# Shaping a minibinder against chloramphenicol phosphotransferase

The surface this binder covers, on chloramphenicol phosphotransferase from Alphaproteobacteria, includes a charged helix, the loop that follows it, and a neighbouring patch of hydrophobic side chains. The 90-residue minibinder meets it mainly with its first two helices and its C-terminal tail.

Target sequence: MGLIFLNGTTSAGKTSIARALQAQLVRPYCMTGIDDAFAMLPDRLHNNSEGFFFDRDERNLVRLNFGPVGLTCLKAHHRSVAAIARCGVDLICDEVIFTEELRRDWMEVLSGIETIFVGVHCSPEELDRREITRGDRVIGQARGQIDVVHAHMRYDIEVDSTDQSPAMLAREISVRLPASFSQATG

Starting binder: RSYMERMMELAIELYRDKDLPREQRIQIIANWLANYIYMYEDGDEEVERKYIKFFREEVLKDEEDFKIFLKLYRELMKRYKEKGPPFDLR

Computed backbone of the complex, before any changes:
């Protein structure tokens, strides 16, 4: 049983890498991610001080904030991931760690679960371009996250998505995984 | 130069990029404006002047682009006012 934890800013390519990993690994890996936590929250708590809301920092970069219900739901998501893993399900997690408190909660709940932490990096300029090109995002999210989401992380694997396809990055991650994560059970 | 101004310049550059589909190019500049209006508490006269000049010179002069812009911008602003910005962080 293994958990592959992808952490990085929005627009860094984590979802595409996760899908490519699912396709390339012999063992069936299921996928979950932070958007599942947001999906649990009632619509009225989106853009709401008790749920999740955006503001801008002094640099005019976007900051995502969590009220008490939002934070509780994020931590519930952490515990659901741990529970799924403890059932023996191989997992890929598509995650964005927004605060030190959330990082510490992840480390606590994943204690005793064999986890490979993967840092997914992308240049600031490419993140800006991807975010703008999508045309459906709050502008400044990725830039606001660069200095926060990787802070205090110890990664087992780090990749850069700036100039490489998701398929190539998934291959790079796969060859660096411990054998217990990538080989068929047996 | 402020971050929103730099992103405006990138949005305009992408609008001019003929390798991108027409609707996508227009969505990019409409989304920038929606973000500016909804998320930017204080105005920036220089940014506004630059965007207005761009819009008059390039978007308004293309009747089809202007029609698509109005449709997309209205949809974005309606969504922002009713539900706030989208929460897609993948």
């Amino acid at each position: 049983m293994g958990l592959i934890f992808l952490n990085g800013t929005t627009s860094a390519g984590k979802t595409s890498i996760a899908r490519a990993l699912q396709a390339q690994l012999v063992r069936p890996y299921c996928m979950t991610g932070i958007d599942d936590a947001f999906a649990m929250l009632p619509d009225r708590l989106h853009n709401n001080s008790e749920g999740f809301f955006f503001d801008r920092d002094e640099r005019n970069l976007v900051r995502l904030n969590f009220g008490p219900v939002g934070l509780t739901c994020l931590k519930a998501h952490h515990r659901s991931v741990a529970a799924i893993a403890r059932c023996g399900v191989d997992l890929i997690c598509d995650e964005v760690i927004f605060t030190e408190e959330l990082r510490r909660d992840w480390m606590e709940v994943l204690s005793g679960i064999e986890t490979i932490f993967v840092g997914v990096h992308c240049s600031p300029e490419e993140l800006d371009r991807r975010e703008i090109t999508r045309g459906d995002r709050v502008i400044g999210q990725a830039r606001g996250q660069i200095d926060v989401v990787h802070a205090h992380m110890r990664y087992d694997i780090e990749v850069d998505s700036t100039d490489q396809s998701p398929a190539m990055l998934a291959r790079e991650i796969s060859v660096r995984l411990p054998a217990s994560f990538s080989q068929a059970t047996g | 130069r402020s971050y929103m101004e730099r992103m405006m310049e990138l949005a305009i550059e992408l609008y001019r990029d003929k390798d991108l589909p027409r609707e996508q190019r227009i969505q990019i500049i409409a989304n920038w404006l929606a973000n500016y209006i909804y998320m930017y508490e204080d105005g920036d006269e220089e940014v506004e002047r630059k965007y207005i000049k761009f819009f008059r010179e390039e978007v308004l002069k293309d009747e089809e682009d202007f029609k698509i812009f109005l449709k997309l911008y209205r949809e974005l602003m309606k969504r922002y006012k009713e539900k706030g910005p989208p929460f897609d962080l993948r």

The structures are models, and every effect on binding comes from a computed assessment of the interface, not an experiment. Each mutant is built from and compared with the best design so far, and its changes carry forward only if it ranks better.

## 1. L76F and F87I

With L76F in helix 4 and F87I in the tail, predicted affinity rises, and both changes are kept. Binder I87 retains the phenylalanine's contacts with target H46, F52, F54 and L64, but trades N47 for F38. F76 grazes target G135 and D136, where leucine had no steady partner. A compact, branched side chain may fit better among the target's aromatic rings, though either change could be responsible.

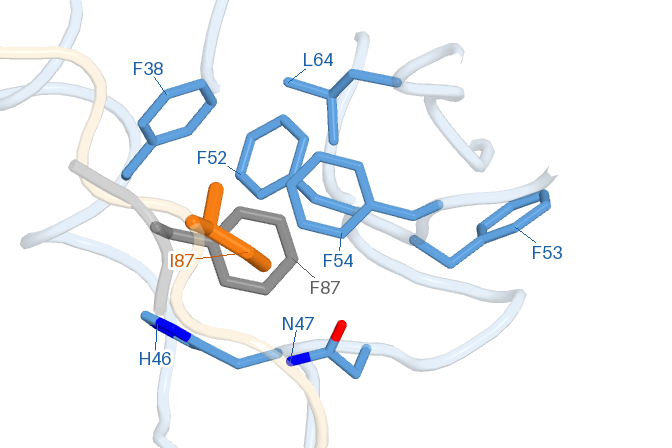
F87I, with the old side chain gray, the new one orange, and target residues including F38, H46, F52 and F54 blue. Throughout, dashed lines are the polar contacts of just the one model drawn; the description keeps to bonds found in a majority of the models.

## 2. N35F and P85T

The mutant with N35F in helix 2 and P85T in the tail ranks worse. Binder F35 adds packing against target V62 and V138, but cannot make asparagine's hydrogen bond to the I139 backbone. T85 loses proline's contact with target F54 and its backbone bond to N47. The extra hydrophobic surface apparently does not repay these losses.

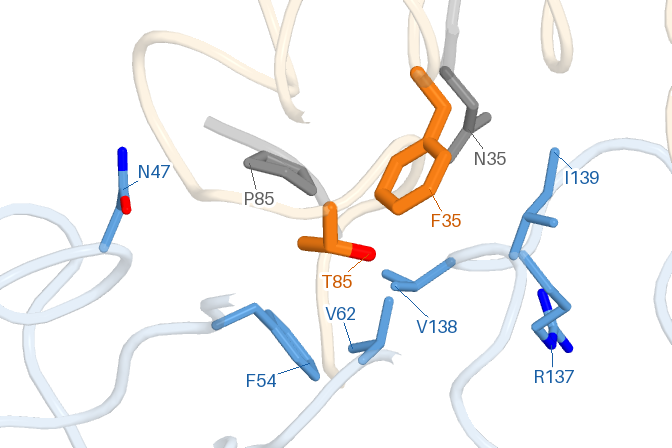
N35F and P85T near target N47, F54, V62, V138 and I139.

## 3. L89K

Predicted affinity falls with L89K, near the tail's tip. The leucine lay against target T10, I34, F38, V96 and F98. Lysine keeps only I34 of these, adds packing on D35, and loses the backbone hydrogen bonds to T10 and D35. This largely nonpolar pocket probably accommodates its long, charged side chain poorly.

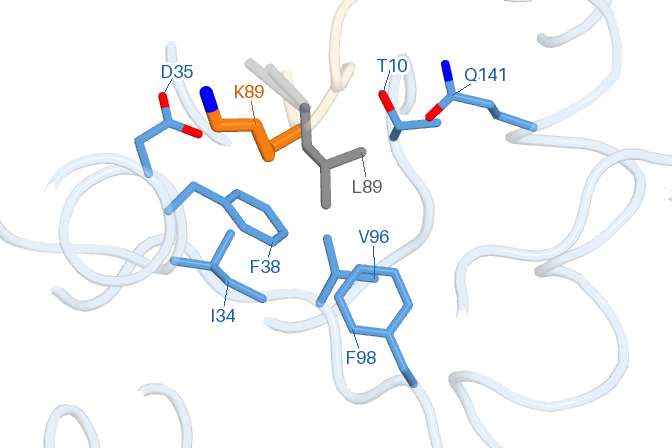
L89K beside target T10, I34, D35, F38, V96 and F98.

## 4. Q24D

Q24D, in helix 2, ranks better and is carried forward. The glutamine hydrogen-bonded to the backbone of target T133, whereas aspartate has no lasting partner. Elsewhere, binder N31, N35 and M39 gain contacts with target D136, V138 and F54, respectively. The helix may settle differently, but the contacts at position 24 do not explain the gain.

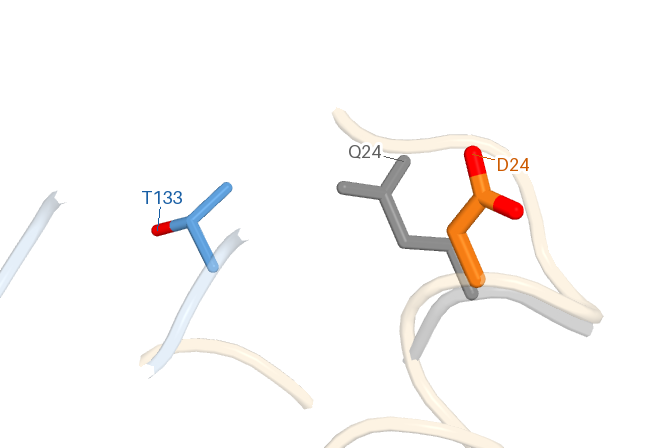
Q24D next to target T133.

## 5. Q27N, E64D, D88S and L89A

Combining Q27N in helix 2, E64D in helix 4, and D88S and L89A in the tail leaves predicted affinity about the same. Binder N27 loses the hydrogen bond to target G135, and position 64 stays off the interface. S88 replaces a salt bridge to target R137 and a like-charge encounter with D35 with hydrogen bonds to both. A89 still reaches target F38, V96 and F98. Gains and losses may cancel, and nothing is kept.

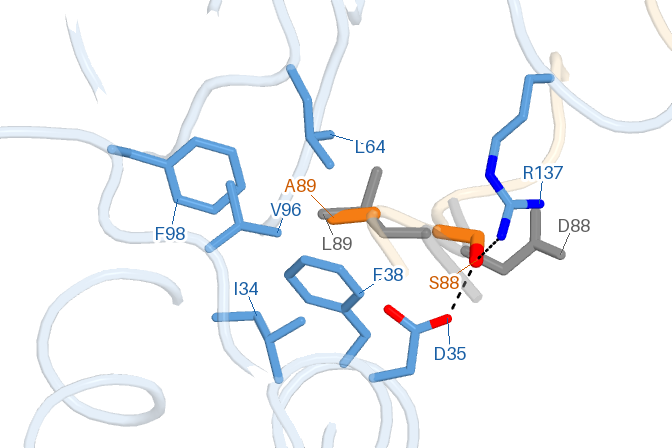
L89A and D88S near target D35, F38, V96, F98 and R137.

## 6. L10K and L89N

The ranking holds roughly level with L10K in helix 1 and L89N in the tail, so neither is adopted. Binder L10 rested on target D128, R129 and I132, while lysine only brushes I132. N89 gives up most of leucine's packing but hydrogen-bonds to target K14 and D94. Polar partners beside the pocket may compensate for lost hydrophobic contact.

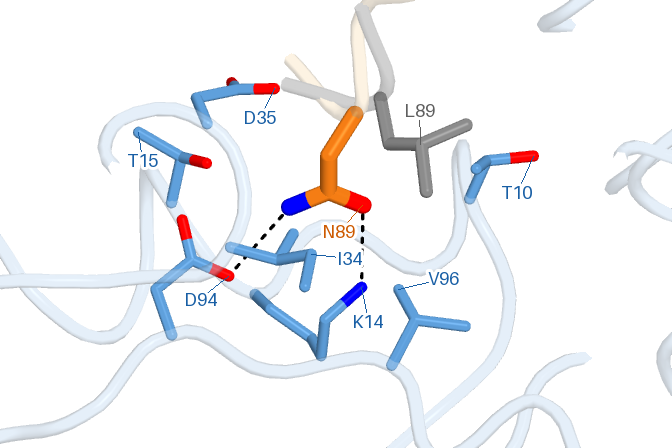
L89N with target K14, I34, D35 and D94.

## 7. Y3K and Q27N

Y3K in helix 1, together with Q27N, ranks far worse. Binder Y3 spread across target L61, D128, G140 and R143 and hydrogen-bonded to D128; lysine touches only L61. N27 keeps the bond to target G135 but loses its packing. Since Q27N also appeared in the neutral mutant 5, losing the tyrosine is the likelier cause, though it is not isolated.

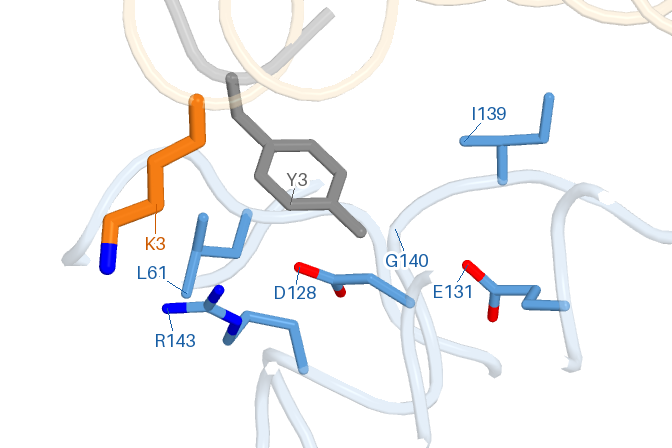
Y3K near target L61, D128, G140 and R143.

## 8. P85D and D88Q

Predicted affinity falls sharply when the tail takes P85D and D88Q. Binder P85 nestled against target F54 and V138, with a backbone bond to N47, but aspartate makes only glancing contact. Q88 exchanges the salt bridge to target R137 for a hydrogen bond and packing. Placing a charge where a rigid, nonpolar ring sat may be the larger cost.

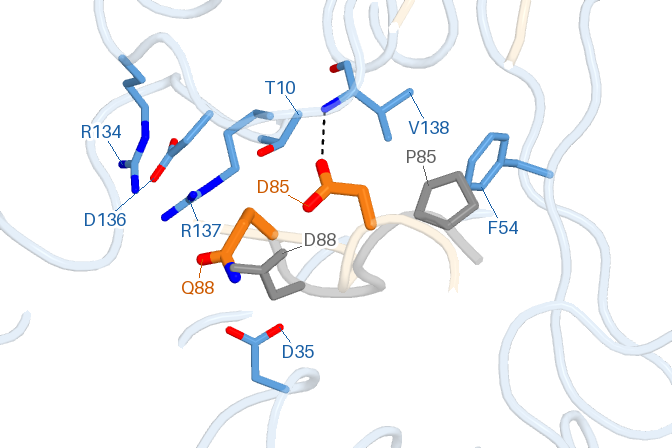
P85D and D88Q near target D35, F54, R137 and V138.

## 9. M7K, D24Q, E64D and D88T

M7K in helix 1, the reversion D24Q, E64D and D88T together raise predicted affinity, and all carry forward. Binder K7 preserves methionine's packing on target D128, I132 and I139 while adding a salt bridge to D128. T88 gives up the salt bridge to target R137 but packs against it, and hydrogen-bonds to D35 instead of repelling it. Q24 regains its bond to target T133, and D64 has no steady partner. Better charge matching is a plausible explanation, but no single change can be credited.

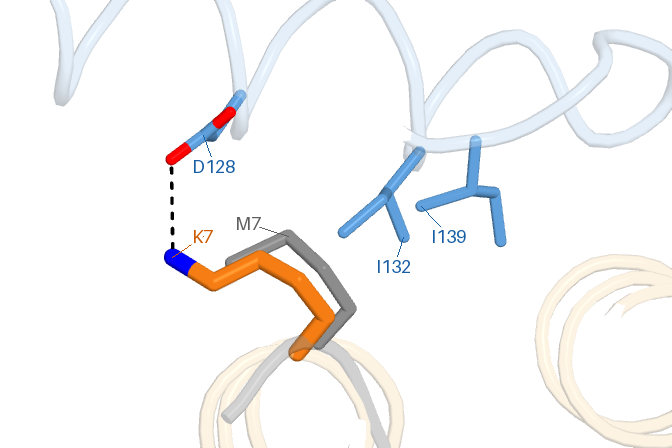
M7K against target D128, I132 and I139.

## 10. Q27W

On its own, Q27W ranks far worse. Tryptophan lies across target T133, R134 and G135 but loses glutamine's hydrogen bond to the G135 backbone. Binder L14 also leaves target I132 and T133, and Q24 loses its bond to T133. The bulky ring seems to disturb its neighbours, so touching more target residues need not help.

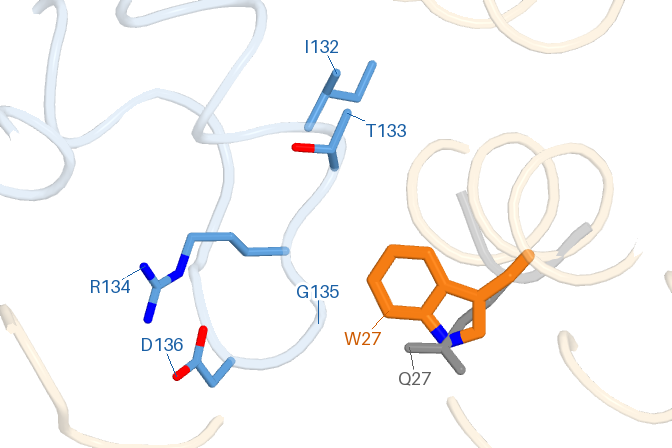
Q27W beside target T133, R134 and G135.

## 11. A11G and L89I

A large fall in predicted affinity follows A11G in helix 1 and L89I in the tail. Binder position 11 skims target I132 either way, but glycine tends to weaken helices. I89 keeps target T10, I34 and V96 while losing F38, L64 and F98. A looser helix, the altered branching, or both could be responsible.

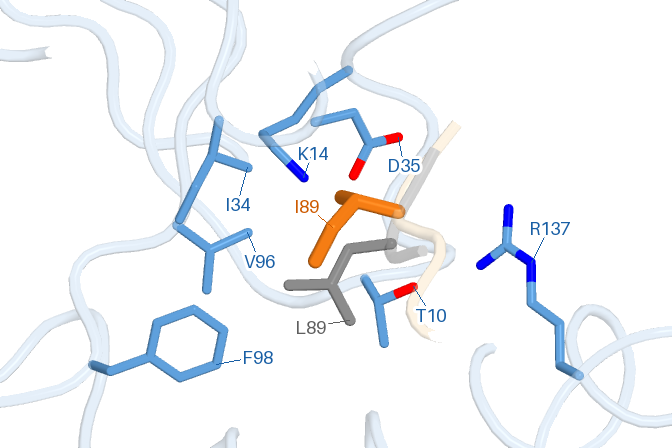
L89I near target T10, I34, V96 and F98.

## 12. K7R and A11P

The helix 1 pair K7R and A11P ranks much worse. Binder R7 keeps the salt bridge to target D128, but leaves I132 and I139 and approaches the like-charged R143. P11 presses more closely on target I132 than alanine did, yet proline interrupts helical hydrogen bonding. That may explain why binder L10 and L14 also lose contacts.

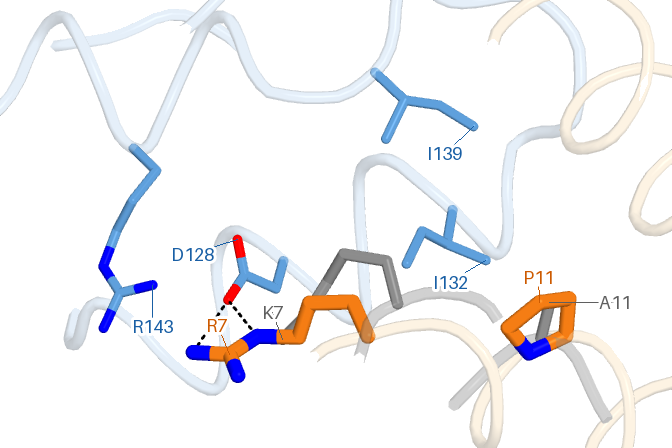
K7R and A11P with target D128, I132, I139 and R143.

## 13. L89K and R90I

Changing the tail's tip with L89K and R90I lowers predicted affinity. Binder K89 leaves the pocket, and I90 takes over target T10, I34, F38 and V96. Arginine's contact with target D35 and its backbone bonds to R134 and R137 disappear, as does binder T88's bond to D35. Refilling the pocket from the next position appears to disrupt the tail's polar contacts.

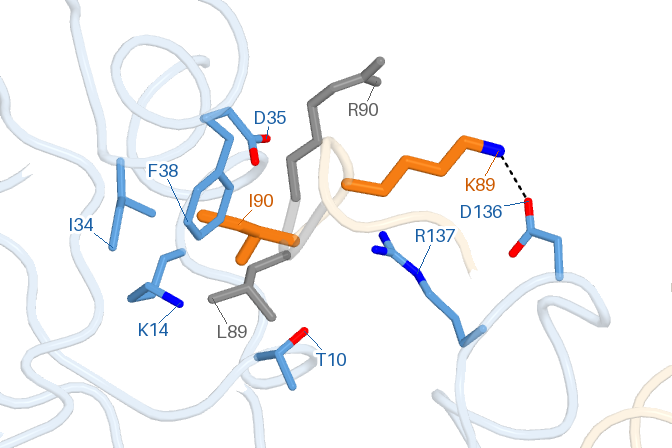
R90I and L89K near target T10, I34, D35, F38 and R137.

## 14. M39L, F76H, L89T and R90H

This mutant combines M39L in helix 2, F76H, L89T and R90H, and it ranks worse. Binder L39 loses target F54 and the backbone bond to R56, while H76 slips off D136. T89 hydrogen-bonds to target D35 but no longer reaches L64 or F98, and H90 shifts from D35 to T15. The losses are too scattered to assign to one change.

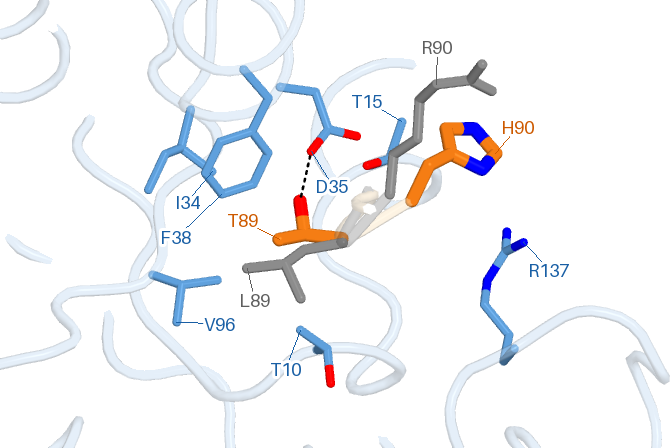
L89T and R90H near target T10, T15, D35 and R137.

## 15. I87W

Predicted affinity falls with I87W alone. Tryptophan gains a hydrogen bond to target H46 and reaches D35 and A39, but abandons isoleucine's contacts with N47, F54 and L64. Binder K83 and P85 also lose their backbone bonds to target N47. The large ring probably cannot sit where isoleucine does and displaces the neighbouring tail.

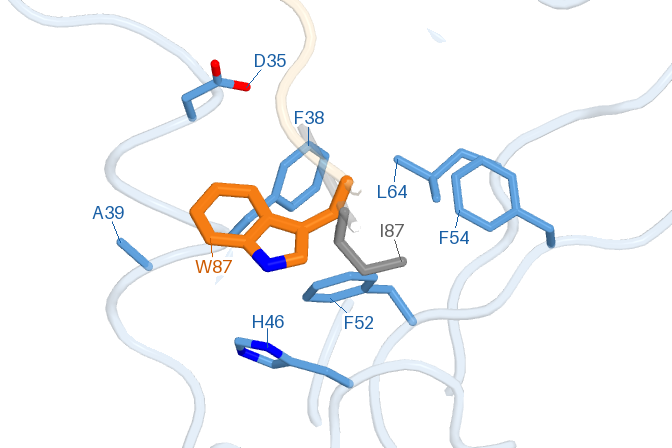
I87W among target F38, A39, H46, F52, F54 and L64.

## 16. N31R, Y40E, I87M and R90K

With N31R and Y40E in helix 2, plus I87M and R90K, the design ranks far worse. Binder R31 bonds to the target backbone at G135 instead of R137, and Q27 and N35 lose their own bonds to that loop. E40 trades packing on target R56 and V62 for a salt bridge to R56. M87 loses target L64, while K90 stays on D35 and reaches D94. Disturbed bonding along the target loop may contribute.

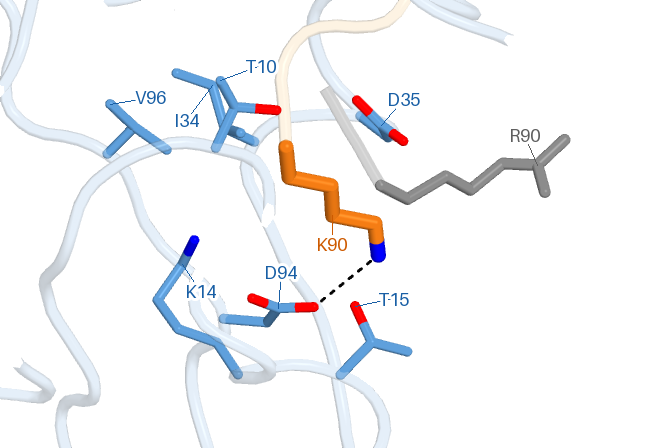
R90K near target T10, D35 and D94.

## 17. Q27M and F76Y

Q27M with F76Y lowers predicted affinity. Binder M27 still rests on target G135 but lacks an amide to bond with its backbone. Y76 makes that bond instead, giving up phenylalanine's contact with target D136, and binder N31 loses its bond to R137. Supplying the G135 bond from another helix apparently does not compensate.

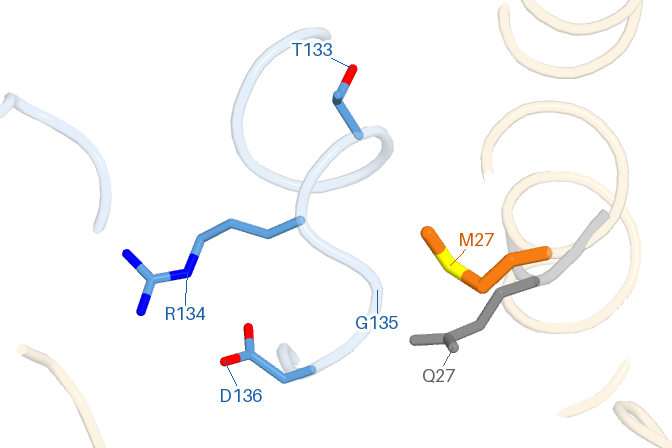
Q27M beside target G135 and its neighbours.

## 18. F76Y and I87Y

Pairing F76Y with I87Y ranks far worse. Binder Y76 again bonds to target G135, and Q27 loses its hold there, suggesting competition for the same backbone. Y87 gains target F53 and a hydrogen bond to N47 but loses F38, as in the starting phenylalanine's arrangement. Either change could account for the decline.

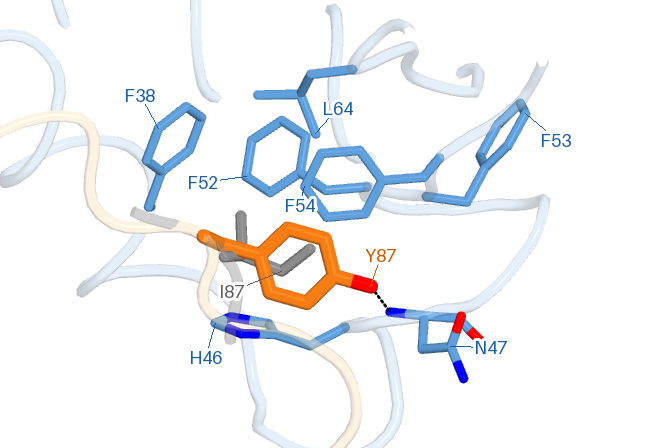
I87Y among target F38, H46, N47, F52, F53 and F54.

## What this target wants from a binder

The best design overall is mutant 9, which ranks far better than the start and has a confidently predicted interface. It carries M7K, E64D, L76F, F87I and D88T, with Q24 restored.

Final binder: RSYMERKMELAIELYRDKDLPREQRIQIIANWLANYIYMYEDGDEEVERKYIKFFREEVLKDEDDFKIFLKLYREFMKRYKEKGPPITLR

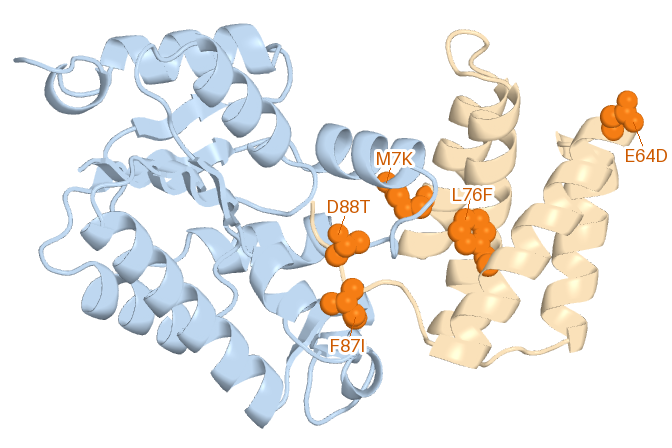
The final complex, with the target pale blue, the binder pale orange, and side chains that differ from the start as orange spheres.

In helix 1, the predictions favor tyrosine at binder position 3 and lysine at 7, which packs on target I132 and I139 while pairing with D128. In helix 2, they favor the amides Q27, N31 and N35, which hydrogen-bond to the target backbone from G135 to I139. Nearby, F76 rests on target D136.

In the tail, the predictions favor proline at 85, a compact hydrophobe at 87, a small neutral hydroxyl side chain at 88, and arginine at 90. Leucine suits the pocket at 89, although alanine and asparagine are tolerated alongside other changes.

The clearest things to avoid are tryptophan at 27 or 87 and lysine at 89, each of which lowers predicted affinity on its own. Glycine or proline at 11 and tyrosine at 76 also look unfavorable, but like most of these preferences, that rests on combined changes.